The target is YigI, a bacterial thioesterase that acts on medium- and long-chain acyl-CoA. The site is a stretch of β-sheet with an adjoining loop, which a 93-residue minibinder meets with one helix and two strands.

Target sequence: MSPDTDDKIRKSFAAQSMMQTLGATLASVSPGHVEIEAPILATSRQQHGFGHAGLTFAIGDSAAGYAALSVMPEGFEVLTTEMKINLLAPAKGESLIARGDVVKAGRRLVIVRADVFALEGGTETHIAMMTGTMMPVTRS

Starting binder: GDDDEDGVVVIVDFFGGIMKDTIKDEEELEELFEELADAVKVEADEDKADLAVIVRLPDDDDGREFEVTADSLKDSAKDVVGLPSVIITIKPA

Here is the predicted structure of the unmutated complex.
Amino acid sequence: MSPDTDDKIRKSFAAQSMMQTLGATLASVSPGHVEIEAPILATSRQQHGFGHAGLTFAIGDSAAGYAALSVMPEGFEVLTTEMKINLLAPAKGESLIARGDVVKAGRRLVIVRADVFALEGGTETHIAMMTGTMMPVTRS
Amino acid sequence: GDDDEDGVVVIVDFFGGIMKDTIKDEEELEELFEELADAVKVEADEDKADLAVIVRLPDDDDGREFEVTADSLKDSAKDVVGLPSVIITIKPA
């Protein structure tokens, strides 16, 4: 992956105030694959103490979107057309990691997935699976 | 100009997510429909369930609807390229 593409993703991530609010970090950036980790902060919990599904969605959606962006030419952005989430297990543990992947990059549609895991004591639990469709757009 | 309005307006409704574009020729429609078919197959595999692909043609009253398969959607390009619009809906079967 070019240094320019890596810089674009890192700058975009740093500018996303939602990620700052969630305490999220880029754990890995490579062509067609982006990982985002976030702690399960007290402010990110639902009423029973587990990570809120919104936290899960936010980092999964962003990981998939940056995975799509990582395979686009400079000057393109991505818009999410749709993103579906299946919640598989409670977000229990210290942190979440979202692994976003490009499934197929077409000219008009980029098909993505994301898998989100809760990390507890070195053990990963698969808490969500996501599939989505992204649309490349030029910023003008 | 003179032929700028030859395109078909394609509206894609993928689980309520809307994409809209004007496609000017059959080859570009085939490409879009192939990409849609790929997205349908990925979603169906992840859900382990069938998805419906519905092609709705323009009509003053109700519009005509045809259910197609992901694999056959590409074949519709030649039939819709001359129409003013088409709606492709992807939803659970």
């Amino acid at each position: 992956m070019s240094p320019d593409t890596d810089d674009k993703i890192r700058k975009s991530f740093a500018a996303q105030s939602m990620m700052q609010t969630l305490g999220a970090t880029l754990a890995s950036v490579s062509p067609g694959h982006v990982e985002i980790e976030a702690p399960i902060l007290a402010t990110s919990r639902q009423q029973h103490g587990f990570g809120h599904a919104g936290l899960t969605f936010a980092i999964g959606d962003s990981a998939a979107g940056y995975a799509a962006l990582s395979v686009m030419p400079e000057g393109f952005e991505v818009l999410t057309t749709e993103m579906k989430i299946n919640l598989l297990a409670p977000a229990k543990g210290e942190s979440l990691i979202a692994r976003g992947d490009v499934v197929k990059a077409g000219r008009r549609l980029v098909i993505v997935r994301a898998d989100v895991f809760a990390l507890e004591g070195g053990t990963e639990t698969h808490i969500a699976m996501m599939t989505g469709t992204m649309m490349p757009v030029t910023r003008s | 100009g003179d032929d700028d309005e030859d395109g078909v307006v394609v509206i894609v409704d993928f689980f309520g997510g809307i994409m809209k574009d004007t496609i000017k020729d059959e080859e570009e429609l085939e490409e879009l429909f192939e990409e849609l078919a790929d997205a349908v197959k990925v979603e169906a595999d992840e859900d382990k369930a069938d998805l419906a692909v519905i092609v709705r043609l323009p009509d003053d009253d109700d519009g005509r609807e045809f259910e197609v398969t992901a694999d056959s959607l590409k074949d519709s390009a030649k039939d819709v390229v001359g129409l003013p619009s088409v709606i492709i809906t992807i939803k659970p079967a």

The target's strands present nonpolar Val103, Ile111, Met129 and Met135 among Thr131, Thr133 and the charged Glu82, Lys84, Lys104 and Arg113. Its loop runs through Gly106, Arg107, Arg108 and Leu109. All structures here are predictions, and every binding outcome is computed from them rather than measured. Each variant is made from and compared with the reference, the best design so far, initially the starting binder.

On the binder's helix, Glu35 hydrogen-bonds to the target loop's backbone, and Ala39 rests against the target's Ile111. Do E35Q and A39G together reduce predicted affinity? Yes, it seems to fall sharply, and no reliable complex emerges. Glutamine removes a charge beside a basic loop, while glycine removes a methyl group and may loosen the helix. Either could be responsible.

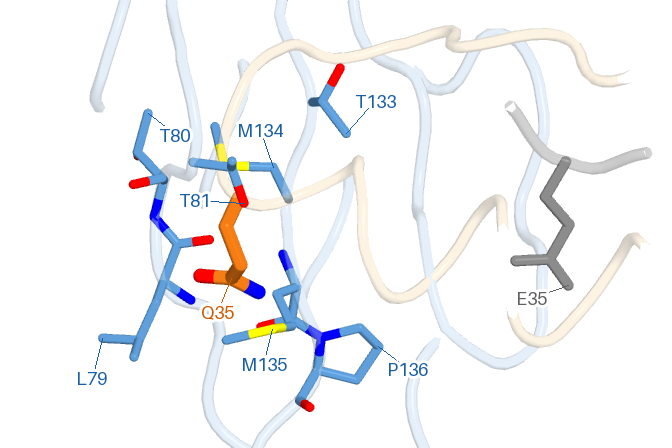
E35Q is overlaid on the reference pose near target Thr81, Thr133 and Met135, with the old side chain gray, the new one orange and target residues blue. Throughout, dashed lines are the polar contacts of just the one model drawn; only those that persist from model to model count as bonds in the text.

Further along the helix, Glu43 hydrogen-bonds to target Thr131 but lies near the like charge of target Glu82. Should a variant combining E43S with E35N, at the loop contact, keep, gain or lose binding? It is predicted to keep it, and the reference stays. Asn35 still bonds to the backbone of target Arg108 and Leu109, while Ser43 makes little contact. Position 35 can apparently do without a charge here, though relief of repulsion at 43 might mask a cost.

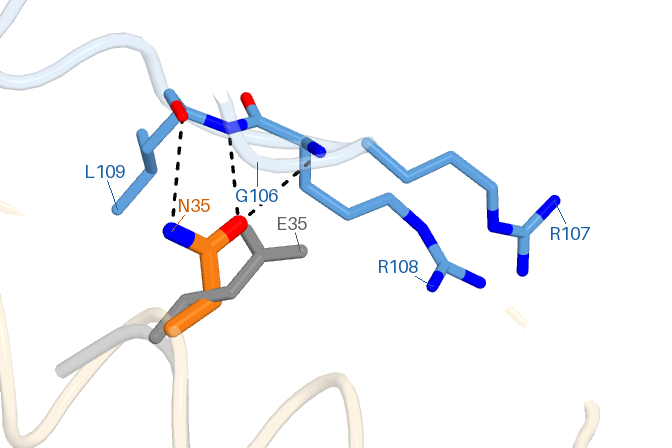
E35N is shown with target Gly106, Arg107, Arg108 and Leu109.

Phe14, on the binder's first strand, leans on target Glu82. Is binding lost with F14L? No, the prediction is a gain, and this variant becomes the reference. Leu14 keeps the Glu82 contact and also reaches target Thr133, suggesting that a smaller, branched side chain fits this patch better than a flat ring.

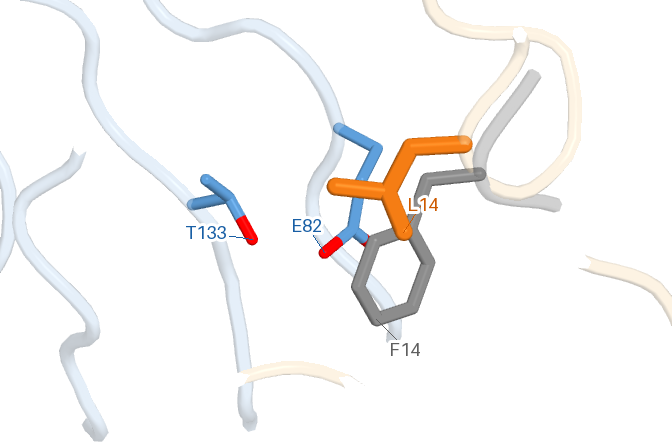
F14L is shown with target Glu82 and Thr133.

The binder's Ala39 points its methyl group at target Ile111. Is binding diminished in the A39Y variant? Yes, predicted binding is greatly diminished. The binder cannot be placed with confidence, so the new contacts are unknown. The helix probably lies too close to the sheet here to admit a tyrosine ring.

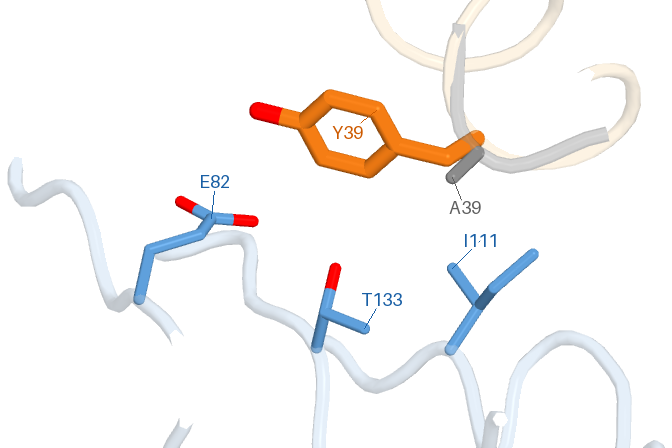
A39Y is overlaid on the reference pose beside target Glu82, Ile111 and Thr133.

The binder's Leu14 touches target Glu82 and Thr133, while its Glu35 holds the loop backbone. Is the variant with L14K and E35W worse at binding than the reference? Yes, it is predicted to be far worse, with no dependable bound structure. Tryptophan cannot accept hydrogen bonds as a carboxylate does, and lysine puts a charge at a packing position, but their effects cannot be separated.

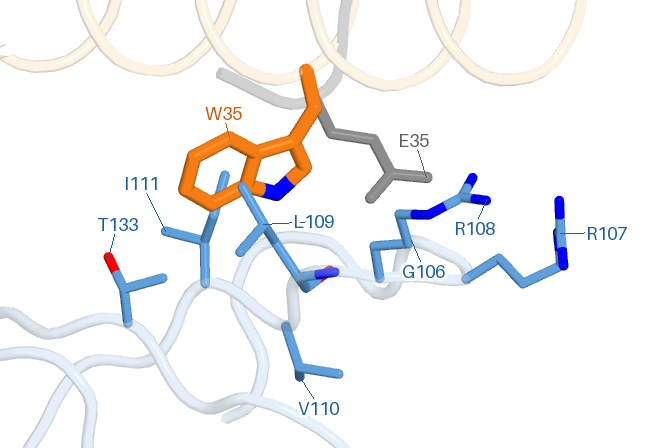
E35W is overlaid on the reference pose with target residues Gly106 through Ile111 and Thr133.

Val42 of the binder's helix nestles against target Val103 and Ile111. Does the binder bind better with V42F? No, it is expected to bind much worse, and its placement becomes uncertain. Phenylalanine is nonpolar like valine, so the likely problem is bulk, which could push the helix off the sheet.

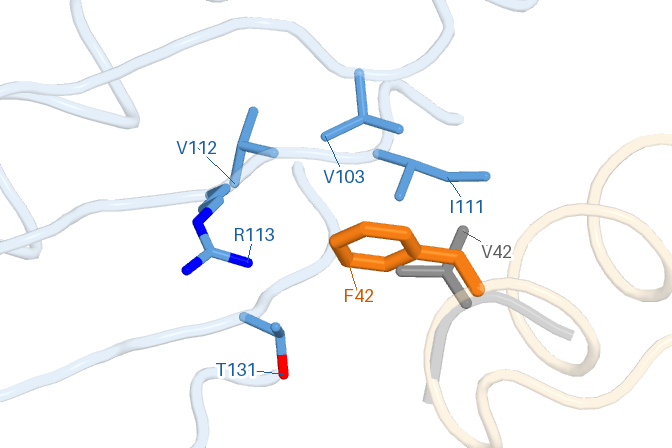
V42F is shown with target Val103, Ile111, Arg113 and Thr131.

In the reference, the binder's Glu43 hydrogen-bonds to target Thr131. Does E43L reduce predicted affinity? Yes, it seems to decrease. The binder shifts, bringing Leu43 against target Val103 and its own Val8 and Val9 against target Lys84 and Thr131. Leu14 loses its contacts, and the salt bridge from binder Asp21 to target Arg108 breaks. The new arrangement apparently does not repay those losses.

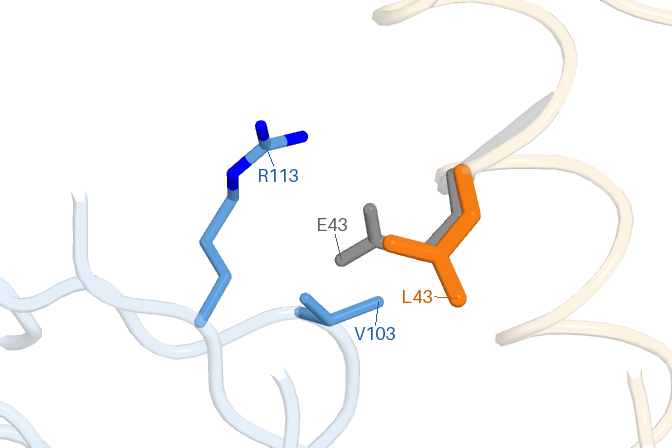
E43L is shown near target Val103 and Arg113, with the reference binder overlaid on the variant's pose.

The helix residue Asp38 forms a salt bridge with target Lys104, and Leu14 sits against target Glu82 and Thr133. Is a variant with L14D and D38W expected to keep, gain or lose binding? It is likely to lose some predicted binding. Trp38 lies against target Val103 and Lys104 without pairing charges, and Asp14 only grazes Glu82. Both the missing salt bridge and an acid placed near another acid could contribute.

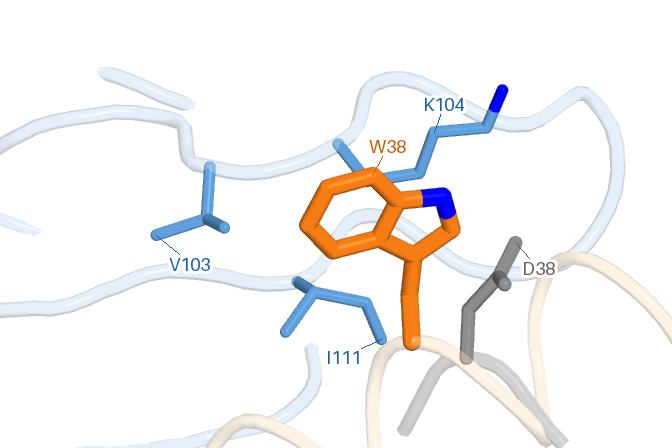
D38W is shown with target Val103, Lys104 and Ile111.

Early in the binder's helix, Glu28 pairs with target Arg107 and Arg108. Is binding lost with E28N? Yes, computed binding declines steeply, leaving no trustworthy pose. Asparagine is shorter and neutral, so this single mutation suggests that the reference depends on a negative charge reaching the loop's arginines.

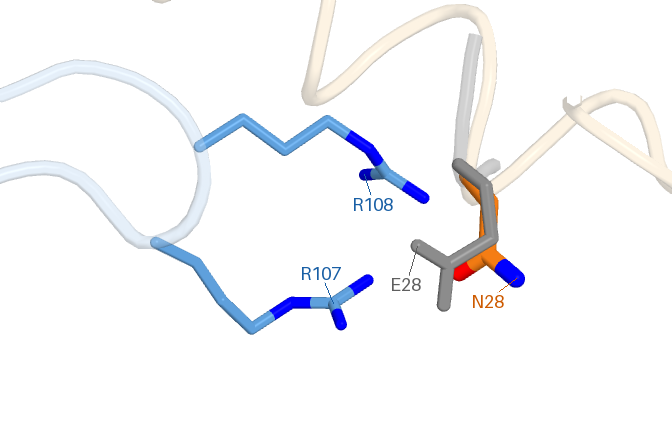
E28N is overlaid on the reference pose beside target Arg107 and Arg108.

The binder's Glu35 and Glu43 hydrogen-bond to the target's loop backbone and Thr131, respectively. Is binding diminished in the variant with E35Q and E43L? Yes, it is predicted to be severely diminished, and no convincing complex forms. E43L alone does less harm, which suggests that glutamine at 35 adds a cost despite resembling glutamate in shape.

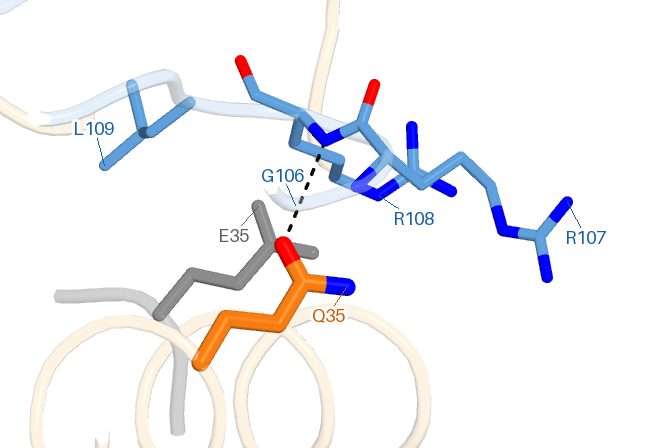
E35Q is shown with target Gly106, Arg107, Arg108 and Leu109.

Late in the helix, Glu46 makes a salt bridge with target Arg113 and touches Met129 and Thr131. Is the E46L variant worse at binding than the reference? Yes, it is modelled as far worse, with no well-defined placement. Losing the charge pair may unseat this end of the helix while its neighbours, Glu43 and Asp47, remain acidic.

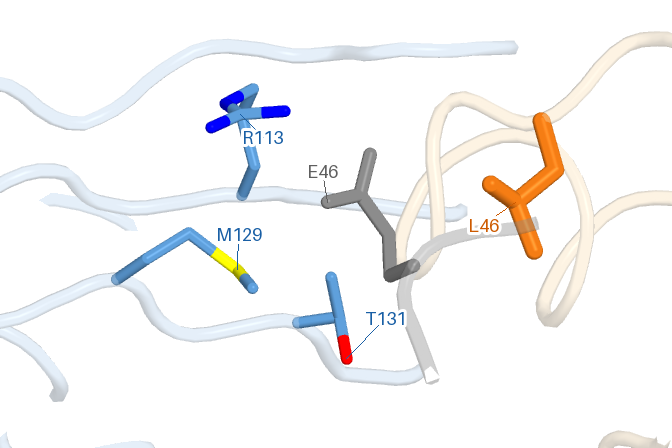
E46L is overlaid on the reference pose with target Arg113, Met129 and Thr131.

The binder's Asp38 lies against target Lys104 and complements its charge. Does the binder bind better with D38M? No, predicted binding is much worse, and the pose is too uncertain to read. Methionine offers nonpolar surface but cannot form a salt bridge, which points to the acid as the useful feature here.

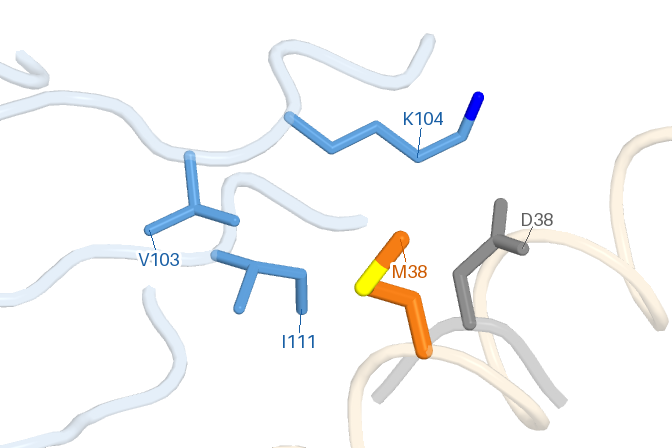
D38M is shown with target Val103, Lys104 and Ile111.

Glu35 ties the binder's helix to the target loop, and Glu46 ties it to target Arg113. Do E35D and E46L reduce predicted affinity? Yes, it seems to drop a long way, without a reliable bound structure. Aspartate may be too short for the original hydrogen bonds, but asparagine, of similar length, retains some of them, and E46L alone already causes a large loss.

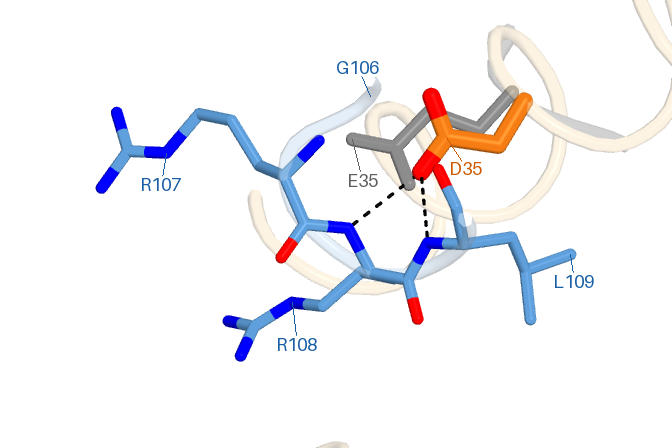
E35D is shown with target Gly106, Arg107, Arg108 and Leu109.

On the binder's second strand, Asp21 forms a salt bridge with target Arg108. Should the D21F variant keep, gain or lose binding? It is predicted to gain, and it becomes the reference. Phe21 lies against Arg108 and reaches target Met135. An aromatic ring suits both the flat face of arginine and the nonpolar methionine, and the old salt bridge may be dispensable because acids on the helix also serve Arg108.

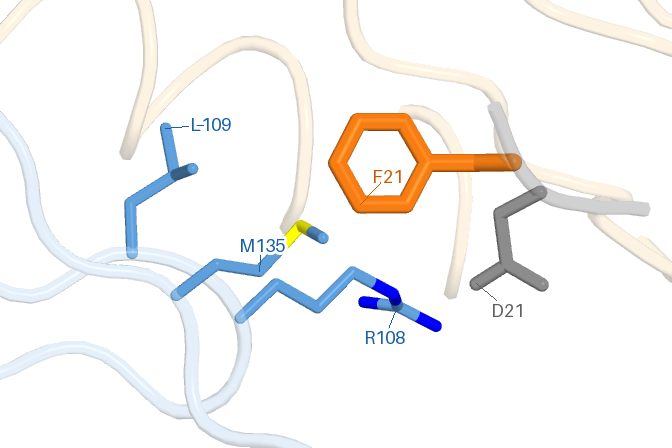
D21F is shown with target Arg108, Leu109 and Met135.

In this reference, binder Glu43 pairs with target Lys84 and hydrogen-bonds to Thr131, while binder Glu46 pairs with target Arg113 and touches Met129 and Thr131. Is binding lost with E43L and E46L together? No, predicted binding improves, and both mutations are carried forward. Leu43 meets target Ile111, Leu46 meets Val103 and Thr131, and binder Asp47 gains a hydrogen bond to Thr131.

Each mutation is harmful alone in the previous reference. Sitting about a helical turn apart, the two leucines may form a continuous nonpolar face with Val42 that neither completes alone. Phe21 is also present now, however, and may help the binder tolerate the exchange.

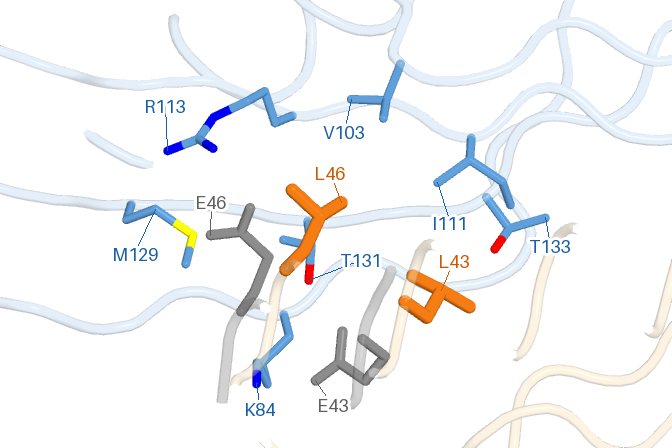
E43L and E46L are shown with target Lys84, Val103, Ile111, Arg113 and Thr131.

Ile23, on the binder's second strand, only brushes target Arg108, while Asp47 on the helix pairs with target Lys84 and hydrogen-bonds to Thr131. Is binding diminished in the variant with I23Q and D47Q? No, it is predicted to be enhanced, and this becomes the reference. Gln23 hydrogen-bonds to Arg108, and Gln47 keeps the Thr131 bond without the salt bridge. Arg108 also exchanges binder Glu28 for Glu31 and Glu35 as its charge partners. Better engagement of that arginine is a plausible reason, though neither mutation is tested alone.

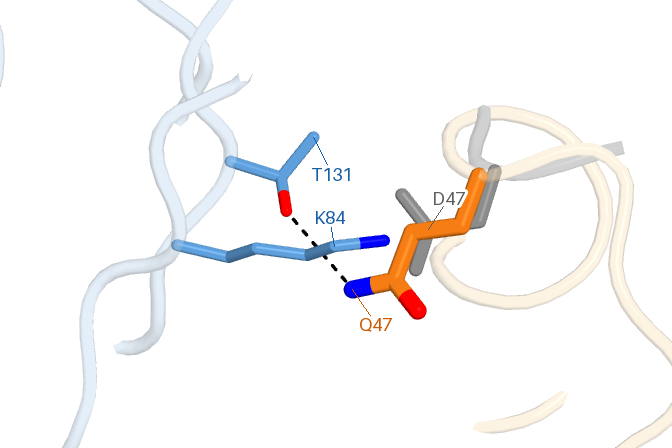
D47Q is shown with target Lys84 and Thr131.

The binder's Val42 contacts target Val103 and Ile111, and its Gln47 bonds to target Thr131. Is the variant with V42M and Q47D worse at binding than the reference? Yes, it is computed to be worse. Met42 touches target Lys104 instead of the nonpolar pair, and binder Asp38 loses its packing against that lysine. Asp47 retains the Thr131 bond. A poorer fit at 42 could explain the loss, but Q47D may contribute.

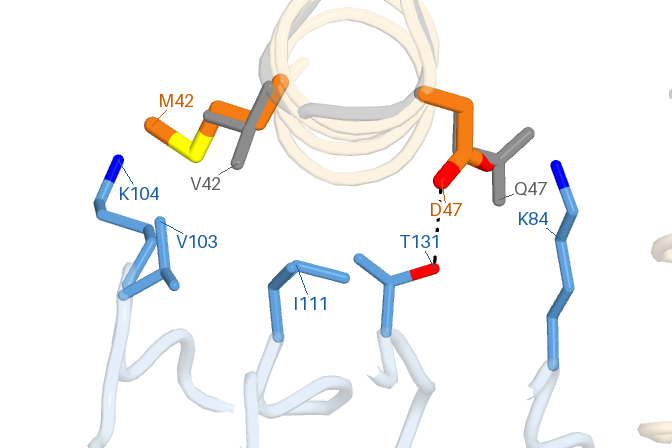
V42M and Q47D are shown with target Lys84, Val103, Lys104, Ile111 and Thr131.

Leu14 rests on target Glu82 and Thr133, while Gln47 links the helix to target Thr131. Does the binder bind better with L14T and Q47D? No, it is expected to bind far worse. Thr14 hardly reaches either partner, and binder Phe15 loses contact with Glu82, although Asp47 keeps its hydrogen bond and pairs with target Lys84. Weaker packing around position 14 is a likely cause, though the two mutations are not separated.

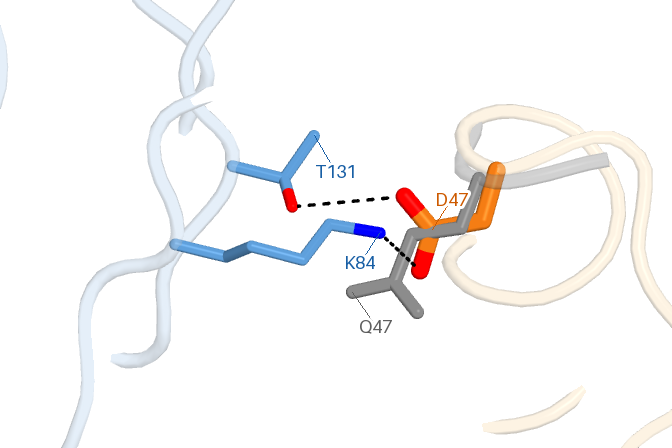
Q47D is shown with target Lys84 and Thr131.

The best design overall carries F14L, D21F, I23Q, E43L, E46L and D47Q. Its predicted binding is far better than that of the starting binder, and its interface is modelled with confidence.

Final binder: GDDDEDGVVVIVDLFGGIMKFTQKDEEELEELFEELADAVKVLADLQKADLAVIVRLPDDDDGREFEVTADSLKDSAKDVVGLPSVIITIKPA

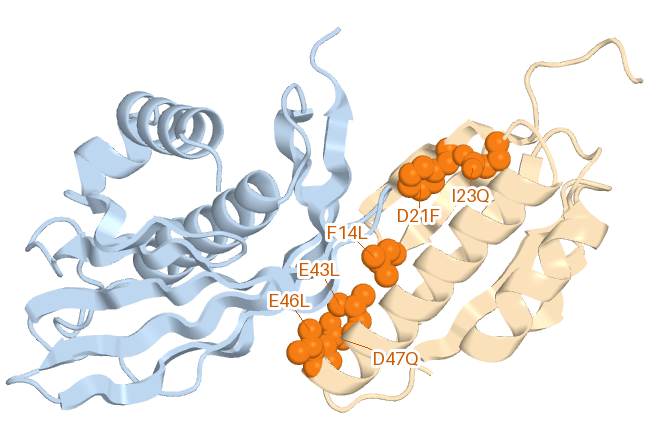
The whole final complex is shown with the target pale blue, the binder pale orange and side chains that differ from the start as orange spheres.

For this target, the predictions favor a helix that is acidic toward the basic loop and Lys104, and nonpolar over the sheet. Binder Glu31 and Glu35 engage the loop's arginines, with Glu35 also bonding to its backbone, and Asp38 pairs with Lys104. Glu28 is worth keeping too, although it is not among the final contacts. Over target Val103 and Ile111, the preferred residues are a small Ala39, a compact Val42, and leucines introduced together at 43 and 46, followed by Gln47 to hydrogen-bond with target Thr131. On the binder's strands, the predictions favor leucine at 14 against target Glu82 and Thr133, an aromatic ring at 21 against Arg108 and Met135, and a hydrogen-bonding side chain at 23.

They disfavor bulky residues at 39 and 42, removal of the acids at 28 and 38, and a lone leucine at 43 or 46, at least without Phe21. Polar or charged residues at 14, and the replacements tried at 35 other than asparagine, also appear only in weaker variants, though always alongside a second mutation.